Scientist: The surface this antibody Fv covers is a patch of strands and adjoining loops, drawn from near both ends of the small subunit of a bacterial NADH-dependent nitrite reductase.

The target sequence is: MAWYKITEVESIPSMGSRIVKIGEIEIAIFKTKDGSIFAINNICPHKQGKLSEGLVHENVVTCPLHNWDVDLASGEALGNDSGCTNVYESKIEDGLVYLNFITK

The starting Fv is: VH: QVQLVQSGAEVKKPGASVKVSCKASGYTAILNGFHWVRQAPGQGLEWMGYIELERPETSYHQNFKDRVTMTRDTSISTAYMELSRLRSDDTAVYYCARDLIDEGTLIPFAIWGQGTTVTVSS VL: DIVMSQSPSSLSASVGDRVTITCKSSQSVINSQVGQNALAWYQQKPGKSPKLLIYWASYRASGVPDRFSGSGSGTDFTLTISSLQPEDFATYYCQQEYDGVTFGQGTKLEIK

Predicted starting complex, target first:
Amino acid sequence: MAWYKITEVESIPSMGSRIVKIGEIEIAIFKTKDGSIFAINNICPHKQGKLSEGLVHENVVTCPLHNWDVDLASGEALGNDSGCTNVYESKIEDGLVYLNFITK
Amino acid sequence: QVQLVQSGAEVKKPGASVKVSCKASGYTAILNGFHWVRQAPGQGLEWMGYIELERPETSYHQNFKDRVTMTRDTSISTAYMELSRLRSDDTAVYYCARDLIDEGTLIPFAIWGQGTTVTVSS
Amino acid sequence: DIVMSQSPSSLSASVGDRVTITCKSSQSVINSQVGQNALAWYQQKPGKSPKLLIYWASYRASGVPDRFSGSGSGTDFTLTISSLQPEDFATYYCQQEYDGVTFGQGTKLEIK
Repeated sequence: MAWYKITEVESIPSMGSRIVKIGEIEIAIFKTKDGSIFAINNICPHKQGKLSEGLVHENVVTCPLHNWDVDLASGEALGNDSGCTNVYESKIEDGLVYLNFITK
Repeated sequence: QVQLVQSGAEVKKPGASVKVSCKASGYTAILNGFHWVRQAPGQGLEWMGYIELERPETSYHQNFKDRVTMTRDTSISTAYMELSRLRSDDTAVYYCARDLIDEGTLIPFAIWGQGTTVTVSS
Repeated sequence: DIVMSQSPSSLSASVGDRVTITCKSSQSVINSQVGQNALAWYQQKPGKSPKLLIYWASYRASGVPDRFSGSGSGTDFTLTISSLQPEDFATYYCQQEYDGVTFGQGTKLEIK
């Protein structure tokens, strides 16, 4: 049981995100302009802001709390900041987004 | 409101095969693939395997991998479990179960079929 | 396989009692990617399908009464029924989904 069907790619706003919840953990699934999908923990690395509420530009999301730039592919804070949020494996098949987060 | 409806009871002879179906109906949530679980009379629950929805990938428990085949037909939202070379200790109720994504929340094994009784008689 | 061991195998209790059922896994069932325990509890009444009670160790499924609660982490888990009701006569199973799927052997709860 490696991959979960989460949602249709078209349901994710371009330059935006959708949330999937696993207990109290939120995973934000971002869609960039070229249609690429990135799944990261929704909590900003430093100040606990919600990345899903941030501004997506290129492959980066800017956290709304302190304007940290977080790389969507790596989950790492950019520039002079430090910190990292978890990144989850994702794929697109037949217009559907899948995540791998439950099985080892 | 999602329901899983399984095919009816089966009586089989040793050495035969049985194919049980599980159909999803009445649906608004995102369903994932299918688990198959069986329960012999008076016994506990035994997981048999899982079939993914969008890939032809299966995961079978070691105890069944030589005798079980799981398939699906996405056009009618139906999964199948076939168990071959039946023997008397395969007598059990066979259940299907599915995970849901309901309003963005992942709920594992959220819905179960009504069960299908398979009796392997001498 | 990860072995799931339930205790007790059976018990009798009266309406209104607090009931505790334990489940121990042979290895940790924490999914490190999401920090959640891949552990569930089910109720099964005679002749019926299992019904999900608790998922991710502590989250009640929809429609499950507040008297049911789950706790624990790693390898040690507990299902608690805070005030037993007549309709709670059933067999209860724990289940891991960390590596494959395995169920505990079950705990039969009888009402005195």

How do they meet?

Colleague: Everything said here about binding, structures and outcomes alike, is computed rather than measured. Numbering runs sequentially along each chain. VH lies along target Y4 to T7 and pairs its backbone with target K21, while VL covers target I22 to I25, Y88 and F101 to K104. Each mutant is compared with the parent sequence, the best design so far.

Scientist: What happens with VH I30→T/VL Q33→K?

Colleague: VH I30 rests against target K5, I6 and T7, and the VL Q33 backbone hydrogen-bonds to target Y88. The mutant is predicted to be damaging. Threonine only grazes target K5, while lysine lies against target F101 and T103 without the Y88 bond. Either loss could be responsible.

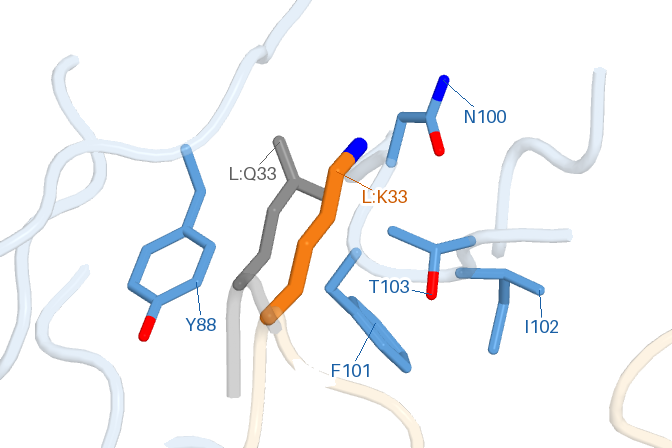
VL Q33→K, with the old side chain gray, the new one orange, and target residues including Y88, F101 and T103 blue. Each close-up shows one of several predicted models, with close polar atoms joined by dashes; the text follows the consensus of the predictions, so the two can differ.

Scientist: And VL N31→P/VL Q33→L?

Colleague: VL N31 hydrogen-bonds to the target I102 backbone, and VL Q33 has its bond to target Y88. This pair is predicted to be advantageous and enters the parent sequence. Proline sits against target I102. Leucine covers target Y88 and T103, its backbone bonding to N86 and Y88. Added nonpolar contact probably helps, though the credit can't be divided.

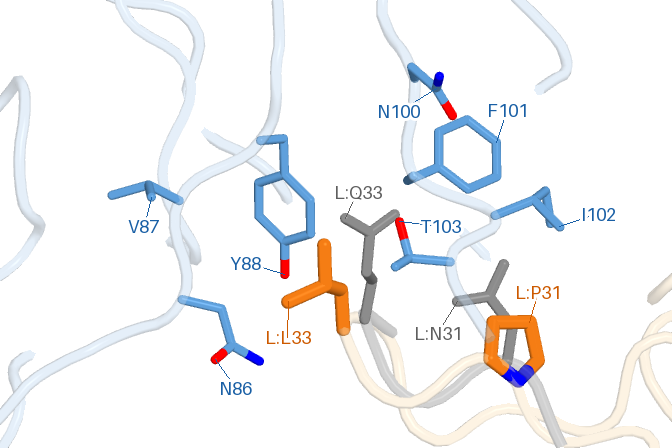
VL N31→P/VL Q33→L beside target N86, Y88, I102 and T103.

Scientist: What about VH L31→D/VL E97→R?

Colleague: VH L31 bonds through its backbone to target K5, and VL E97 just brushes target Y4 and I102. The prediction is that these changes are severely damaging. No reliable arrangement of the complex emerges, so contacts can't tell us why.

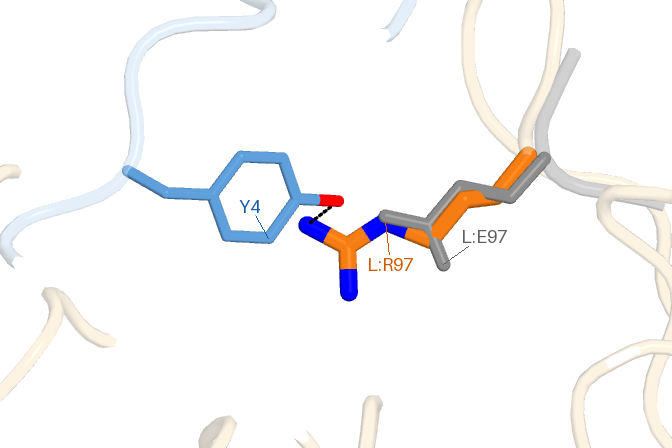
VL E97→R shown with target Y4.

Scientist: Suppose the pairing is VH L31→D/VL Y98→K.

Colleague: VH L31 has that backbone bond, and VL Y98 leans on target K104. This is predicted to be damaging. Aspartate forms a salt bridge with target K5 in place of the bond, and lysine scarcely reaches target T103. Trading a ring for a positive charge near target K104 may cost more than the bridge returns.

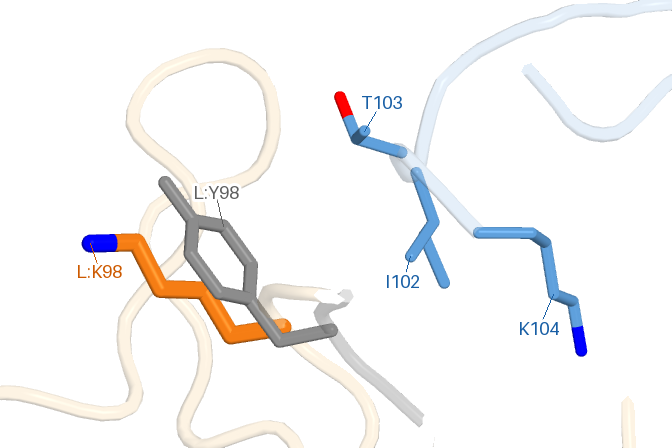
VL Y98→K near target I102, T103 and K104.

Scientist: How does VH L106→G/VL E97→I fare?

Colleague: VH L106 nestles among target Y4, I22 and F101 and pairs backbones with K21, whereas VL E97 makes only glancing contact. The mutant is predicted to be highly damaging, with no dependable placement of the Fv. Glycine plausibly empties a hydrophobic site and loosens the loop, but the VL change may contribute.

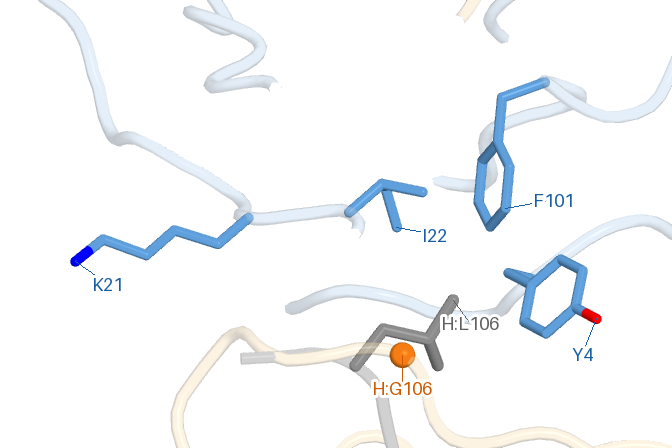
VH L106→G with target Y4, K21, I22 and F101.

Scientist: What of VH L31→I/VH E57→A?

Colleague: VH L31 bonds to target K5, and VH E57 skims target M1 and W3. Together the changes are predicted to be damaging. Isoleucine keeps the backbone bond, alanine has no lasting contact, and VH R55 comes away from target Y98. Other packing is gained, so the contacts give no clear explanation.

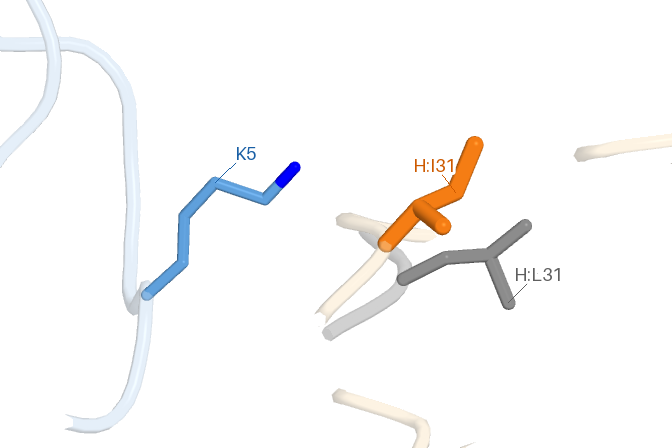
VH L31→I next to target K5.

Scientist: And VH E57→T/VL L33→D?

Colleague: VH E57 is at the fringe, while VL L33 covers target Y88 and T103 and bonds to N86 and Y88. The predicted effect is damaging. Threonine makes no steady contact. Aspartate bridges to target K104 but gives up all of leucine's interactions, which suggests that a salt bridge is a poor substitute for them.

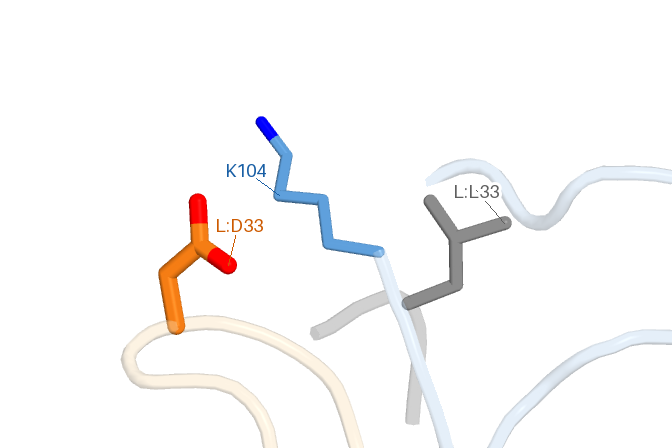
VL L33→D and target K104, with the old binder overlaid on the new pose.

Scientist: What does VH R55→P do?

Colleague: That arginine lies against target W3, E93 and Y98, bonds to the W3 backbone and forms a salt bridge with E93, despite the like charge of target K91 nearby. Replacing it is predicted to be damaging. Proline hardly reaches target E93 and Y98, and VH E54 loses its bridge to target K5. Arginine's length and charge probably both matter.

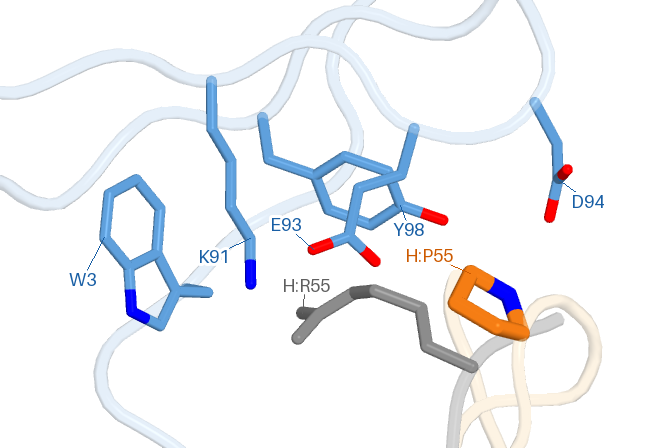
VH R55→P among target W3, K91, E93 and Y98.

Scientist: And VL P31→Y?

Colleague: The proline rests on target I102. Tyrosine is predicted to be advantageous and is carried forward. It spans target F101 and I102, and VL V34 gains contact with target Y88. The larger ring likely covers more of this hydrophobic stretch.

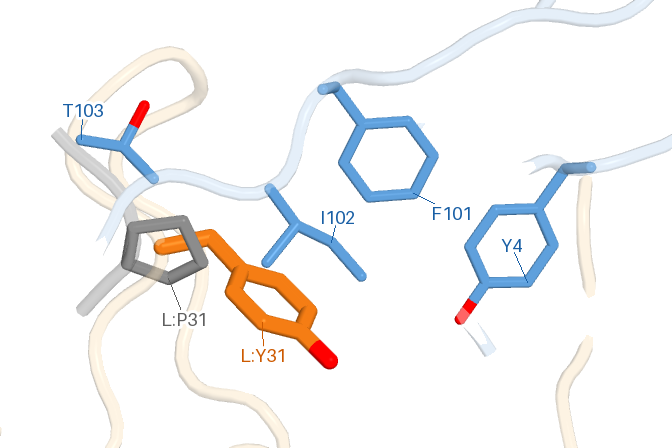
VL P31→Y beside target Y4, F101, I102 and T103.

Scientist: How about VH E52→V/VL Y98→W?

Colleague: Both touch lightly in the current parent sequence, VH E52 at target M1 and W3, and VL Y98 at target K104. The mutant is predicted to be tolerated, with essentially no difference, and isn't kept. Valine grazes target Y98 and tryptophan settles on target I102, but VH E54 loses packing against target K5. The gains and losses may cancel.

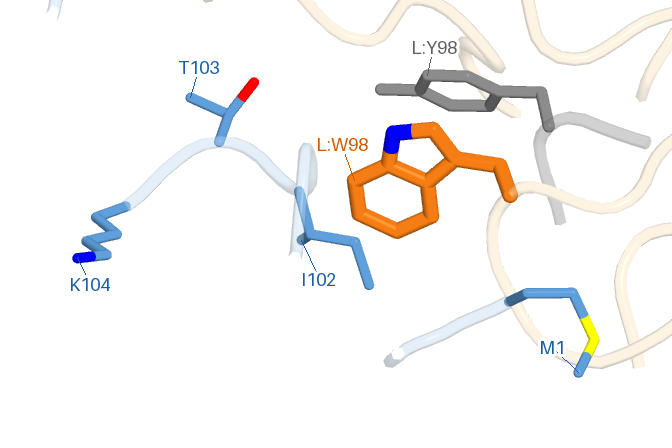
VL Y98→W near target M1, I102 and K104.

Scientist: What comes of VH I101→Y/VL S32→Y?

Colleague: VH I101 contacts target I6, and VL S32 brushes target T103. This pair is predicted to be very damaging. The VH tyrosine reaches target I6 and V20, while the VL tyrosine finds no stable partner. VH I30 loses target I6 and VL V34 loses target I22, so the extra bulk may displace neighbours.

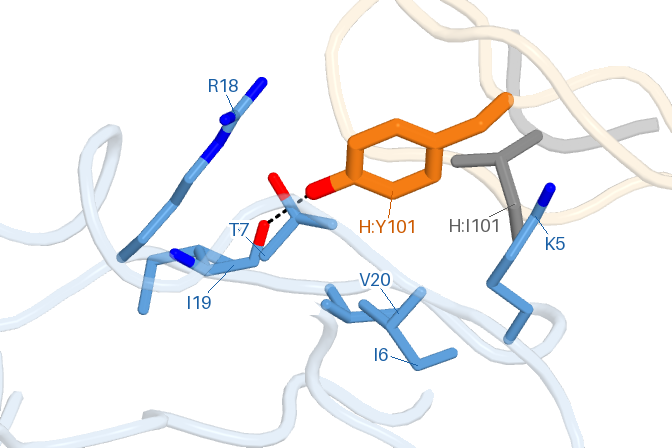
VH I101→Y with target I6, I19 and V20.

Scientist: And VH L106→S?

Colleague: The leucine sits among target Y4, I22 and F101, backbone-bonded to K21. Serine is predicted to be severely damaging, leaving no trustworthy model of the complex. This change stands alone, so it points to a need for hydrophobic bulk that a small polar side chain can't supply.

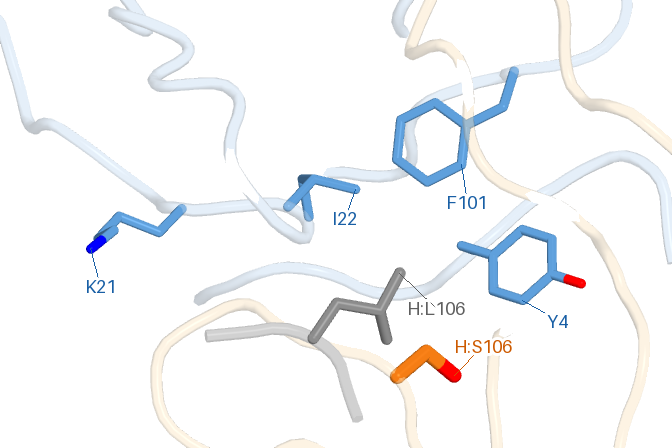
VH L106→S with target Y4, K21, I22 and F101.

Scientist: Where does VH I30→W/VL E97→K lead?

Colleague: VH I30 lies on target K5 and I6, and VL E97 only just meets target Y4. These changes are predicted to be damaging. Tryptophan shifts to target I6 and T7, and lysine hydrogen-bonds to target Y4, but VL Q36 loses its bond to the target I22 backbone. The new contacts may come at the expense of the existing fit.

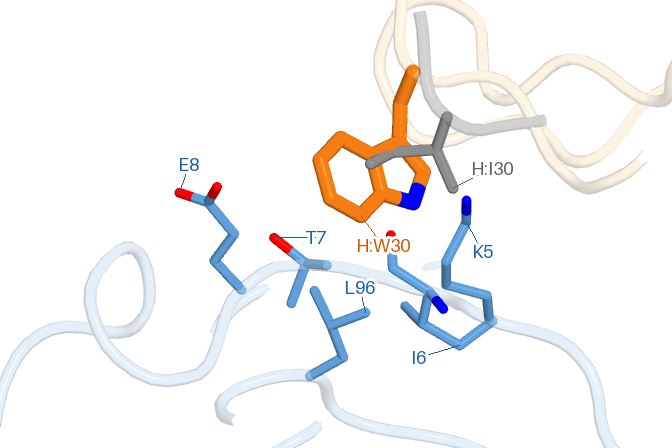
VH I30→W alongside target K5, I6 and T7.

Scientist: What about VH E57→D/VH L106→I?

Colleague: VH E57 now has no steady contact, and VH L106 occupies its site at target Y4, I22 and F101. The mutant is predicted to be strongly advantageous and becomes the parent sequence. Aspartate also stays clear of the target. Isoleucine retains target Y4, F101 and the K21 bond while exchanging I22 for V20, and VH D99 gains contact with target Y4. Branching nearer the backbone may suit this site, although neither change is tested alone.

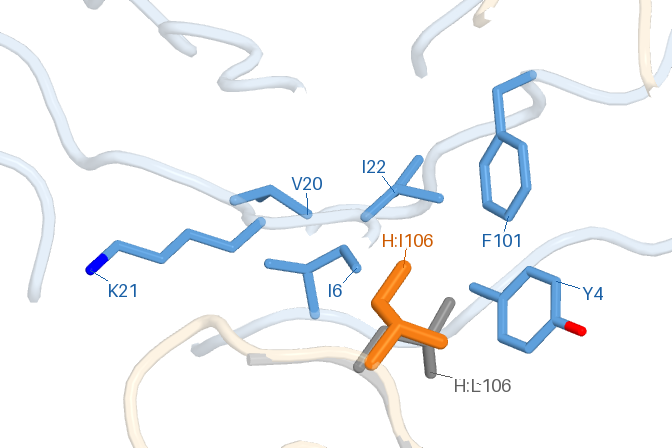
VH L106→I amid target Y4, V20, K21, I22 and F101.

Scientist: And VL L33→G?

Colleague: Leucine's side chain covers target Y88 and T103, and its backbone bonds to target N86 and Y88. Glycine is predicted to be highly damaging. Both bonds survive, but the packing goes, as does the bridge from VL D99 to target K104. The side chain itself appears to matter, perhaps also by restraining the loop.

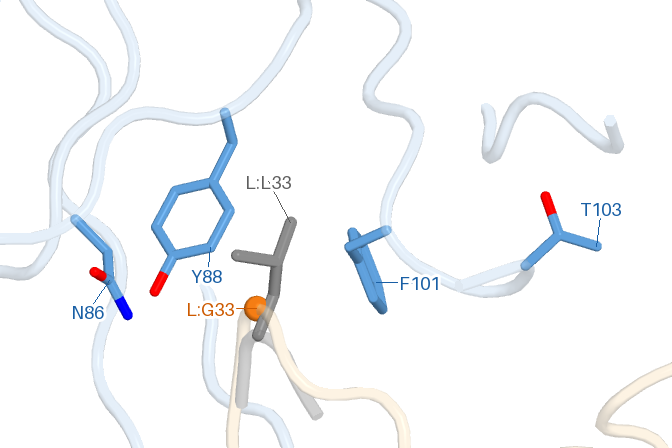
VL L33→G beside target N86, Y88 and T103.

Scientist: How does VH T105→V compare?

Colleague: Threonine lightly touches target K21. Valine is predicted to be tolerated, about level with the parent sequence, which stays as it is. It lies more fully against target K21, but this similarly shaped side chain seems to add little.

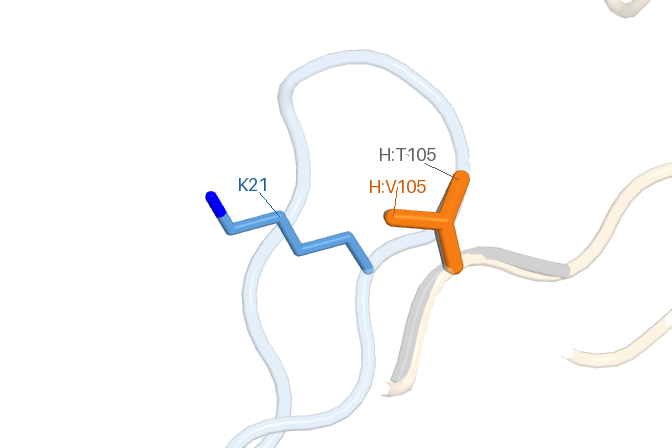
VH T105→V next to target K21.

Scientist: What happens with VH D99→N/VL L33→R?

Colleague: VH D99 rests on target Y4, and VL L33 on target Y88 and T103. The combination is predicted to be very damaging. Asparagine only grazes target Y4. Arginine keeps target Y88 and both backbone bonds and adds a bond to the target V87 backbone, but leaves T103. Lost packing at either site may outweigh the extra bond.

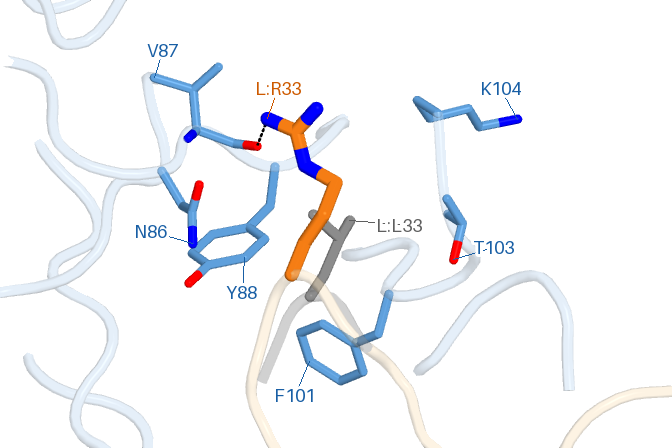
VL L33→R near target N86, V87, Y88 and T103.

Scientist: And VH R55→L/VH I106→M?

Colleague: VH R55 contacts target W3 and Y98 and bridges to E93, while VH I106 fits against target Y4, V20 and F101. Changing both is predicted to be severely damaging. Leucine touches target W3, K91, E93 and Y98 but can't form the bridge. Methionine swaps target V20 for I22, and VH D99 comes off target Y4. The missing charge, the more flexible side chain, or both could be responsible.

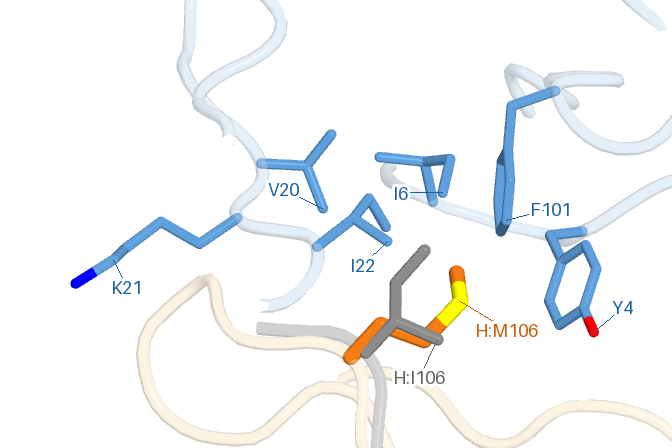
VH I106→M among target Y4, V20, I22 and F101.

Scientist: Which design comes out best overall?

Colleague: The one carrying VH E57→D/VH L106→I/VL N31→Y/VL Q33→L. It is predicted to be far better than the start, with a confidently modelled interface.

Its sequence is: VH: QVQLVQSGAEVKKPGASVKVSCKASGYTAILNGFHWVRQAPGQGLEWMGYIELERPDTSYHQNFKDRVTMTRDTSISTAYMELSRLRSDDTAVYYCARDLIDEGTIIPFAIWGQGTTVTVSS VL: DIVMSQSPSSLSASVGDRVTITCKSSQSVIYSLVGQNALAWYQQKPGKSPKLLIYWASYRASGVPDRFSGSGSGTDFTLTISSLQPEDFATYYCQQEYDGVTFGQGTKLEIK

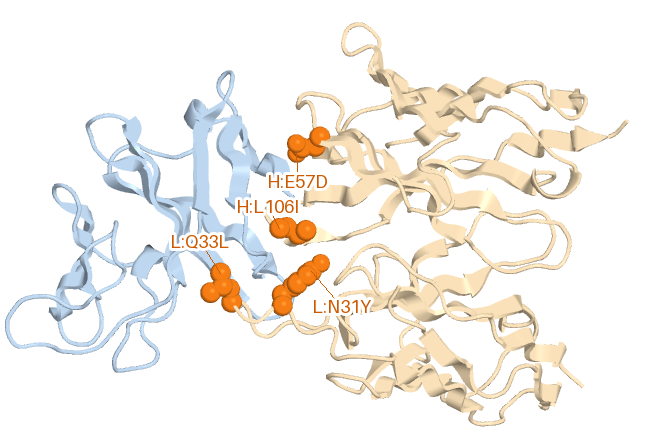
The whole final complex, with the target pale blue, the binder pale orange, and side chains that differ from the start as orange spheres.

Scientist: So what does this target want from a binder?

Colleague: The predictions favor well-fitted hydrophobic side chains alongside backbone hydrogen bonds. At VH 106 they favor isoleucine, seen together with VH D57, against target Y4, V20 and F101, with the backbone paired to K21. In VL they favor an aromatic ring at 31 over target F101 and I102, and leucine at 33 over target Y88 and T103. Around these, the best design keeps salt bridges from VH R55 to target E93, VH E54 to target K5, and VL D99 to target K104.

They most clearly disfavor serine at VH 106, glycine at VL 33 and proline at VH 55. Charged residues at VL 33, replacements for VL E97, VH I30 or VH L31, and added bulk at VH 101 and VL 32 also look worth avoiding, though that evidence comes only from paired changes. A new salt bridge or hydrogen bond is seldom predicted to pay when existing packing is lost with it.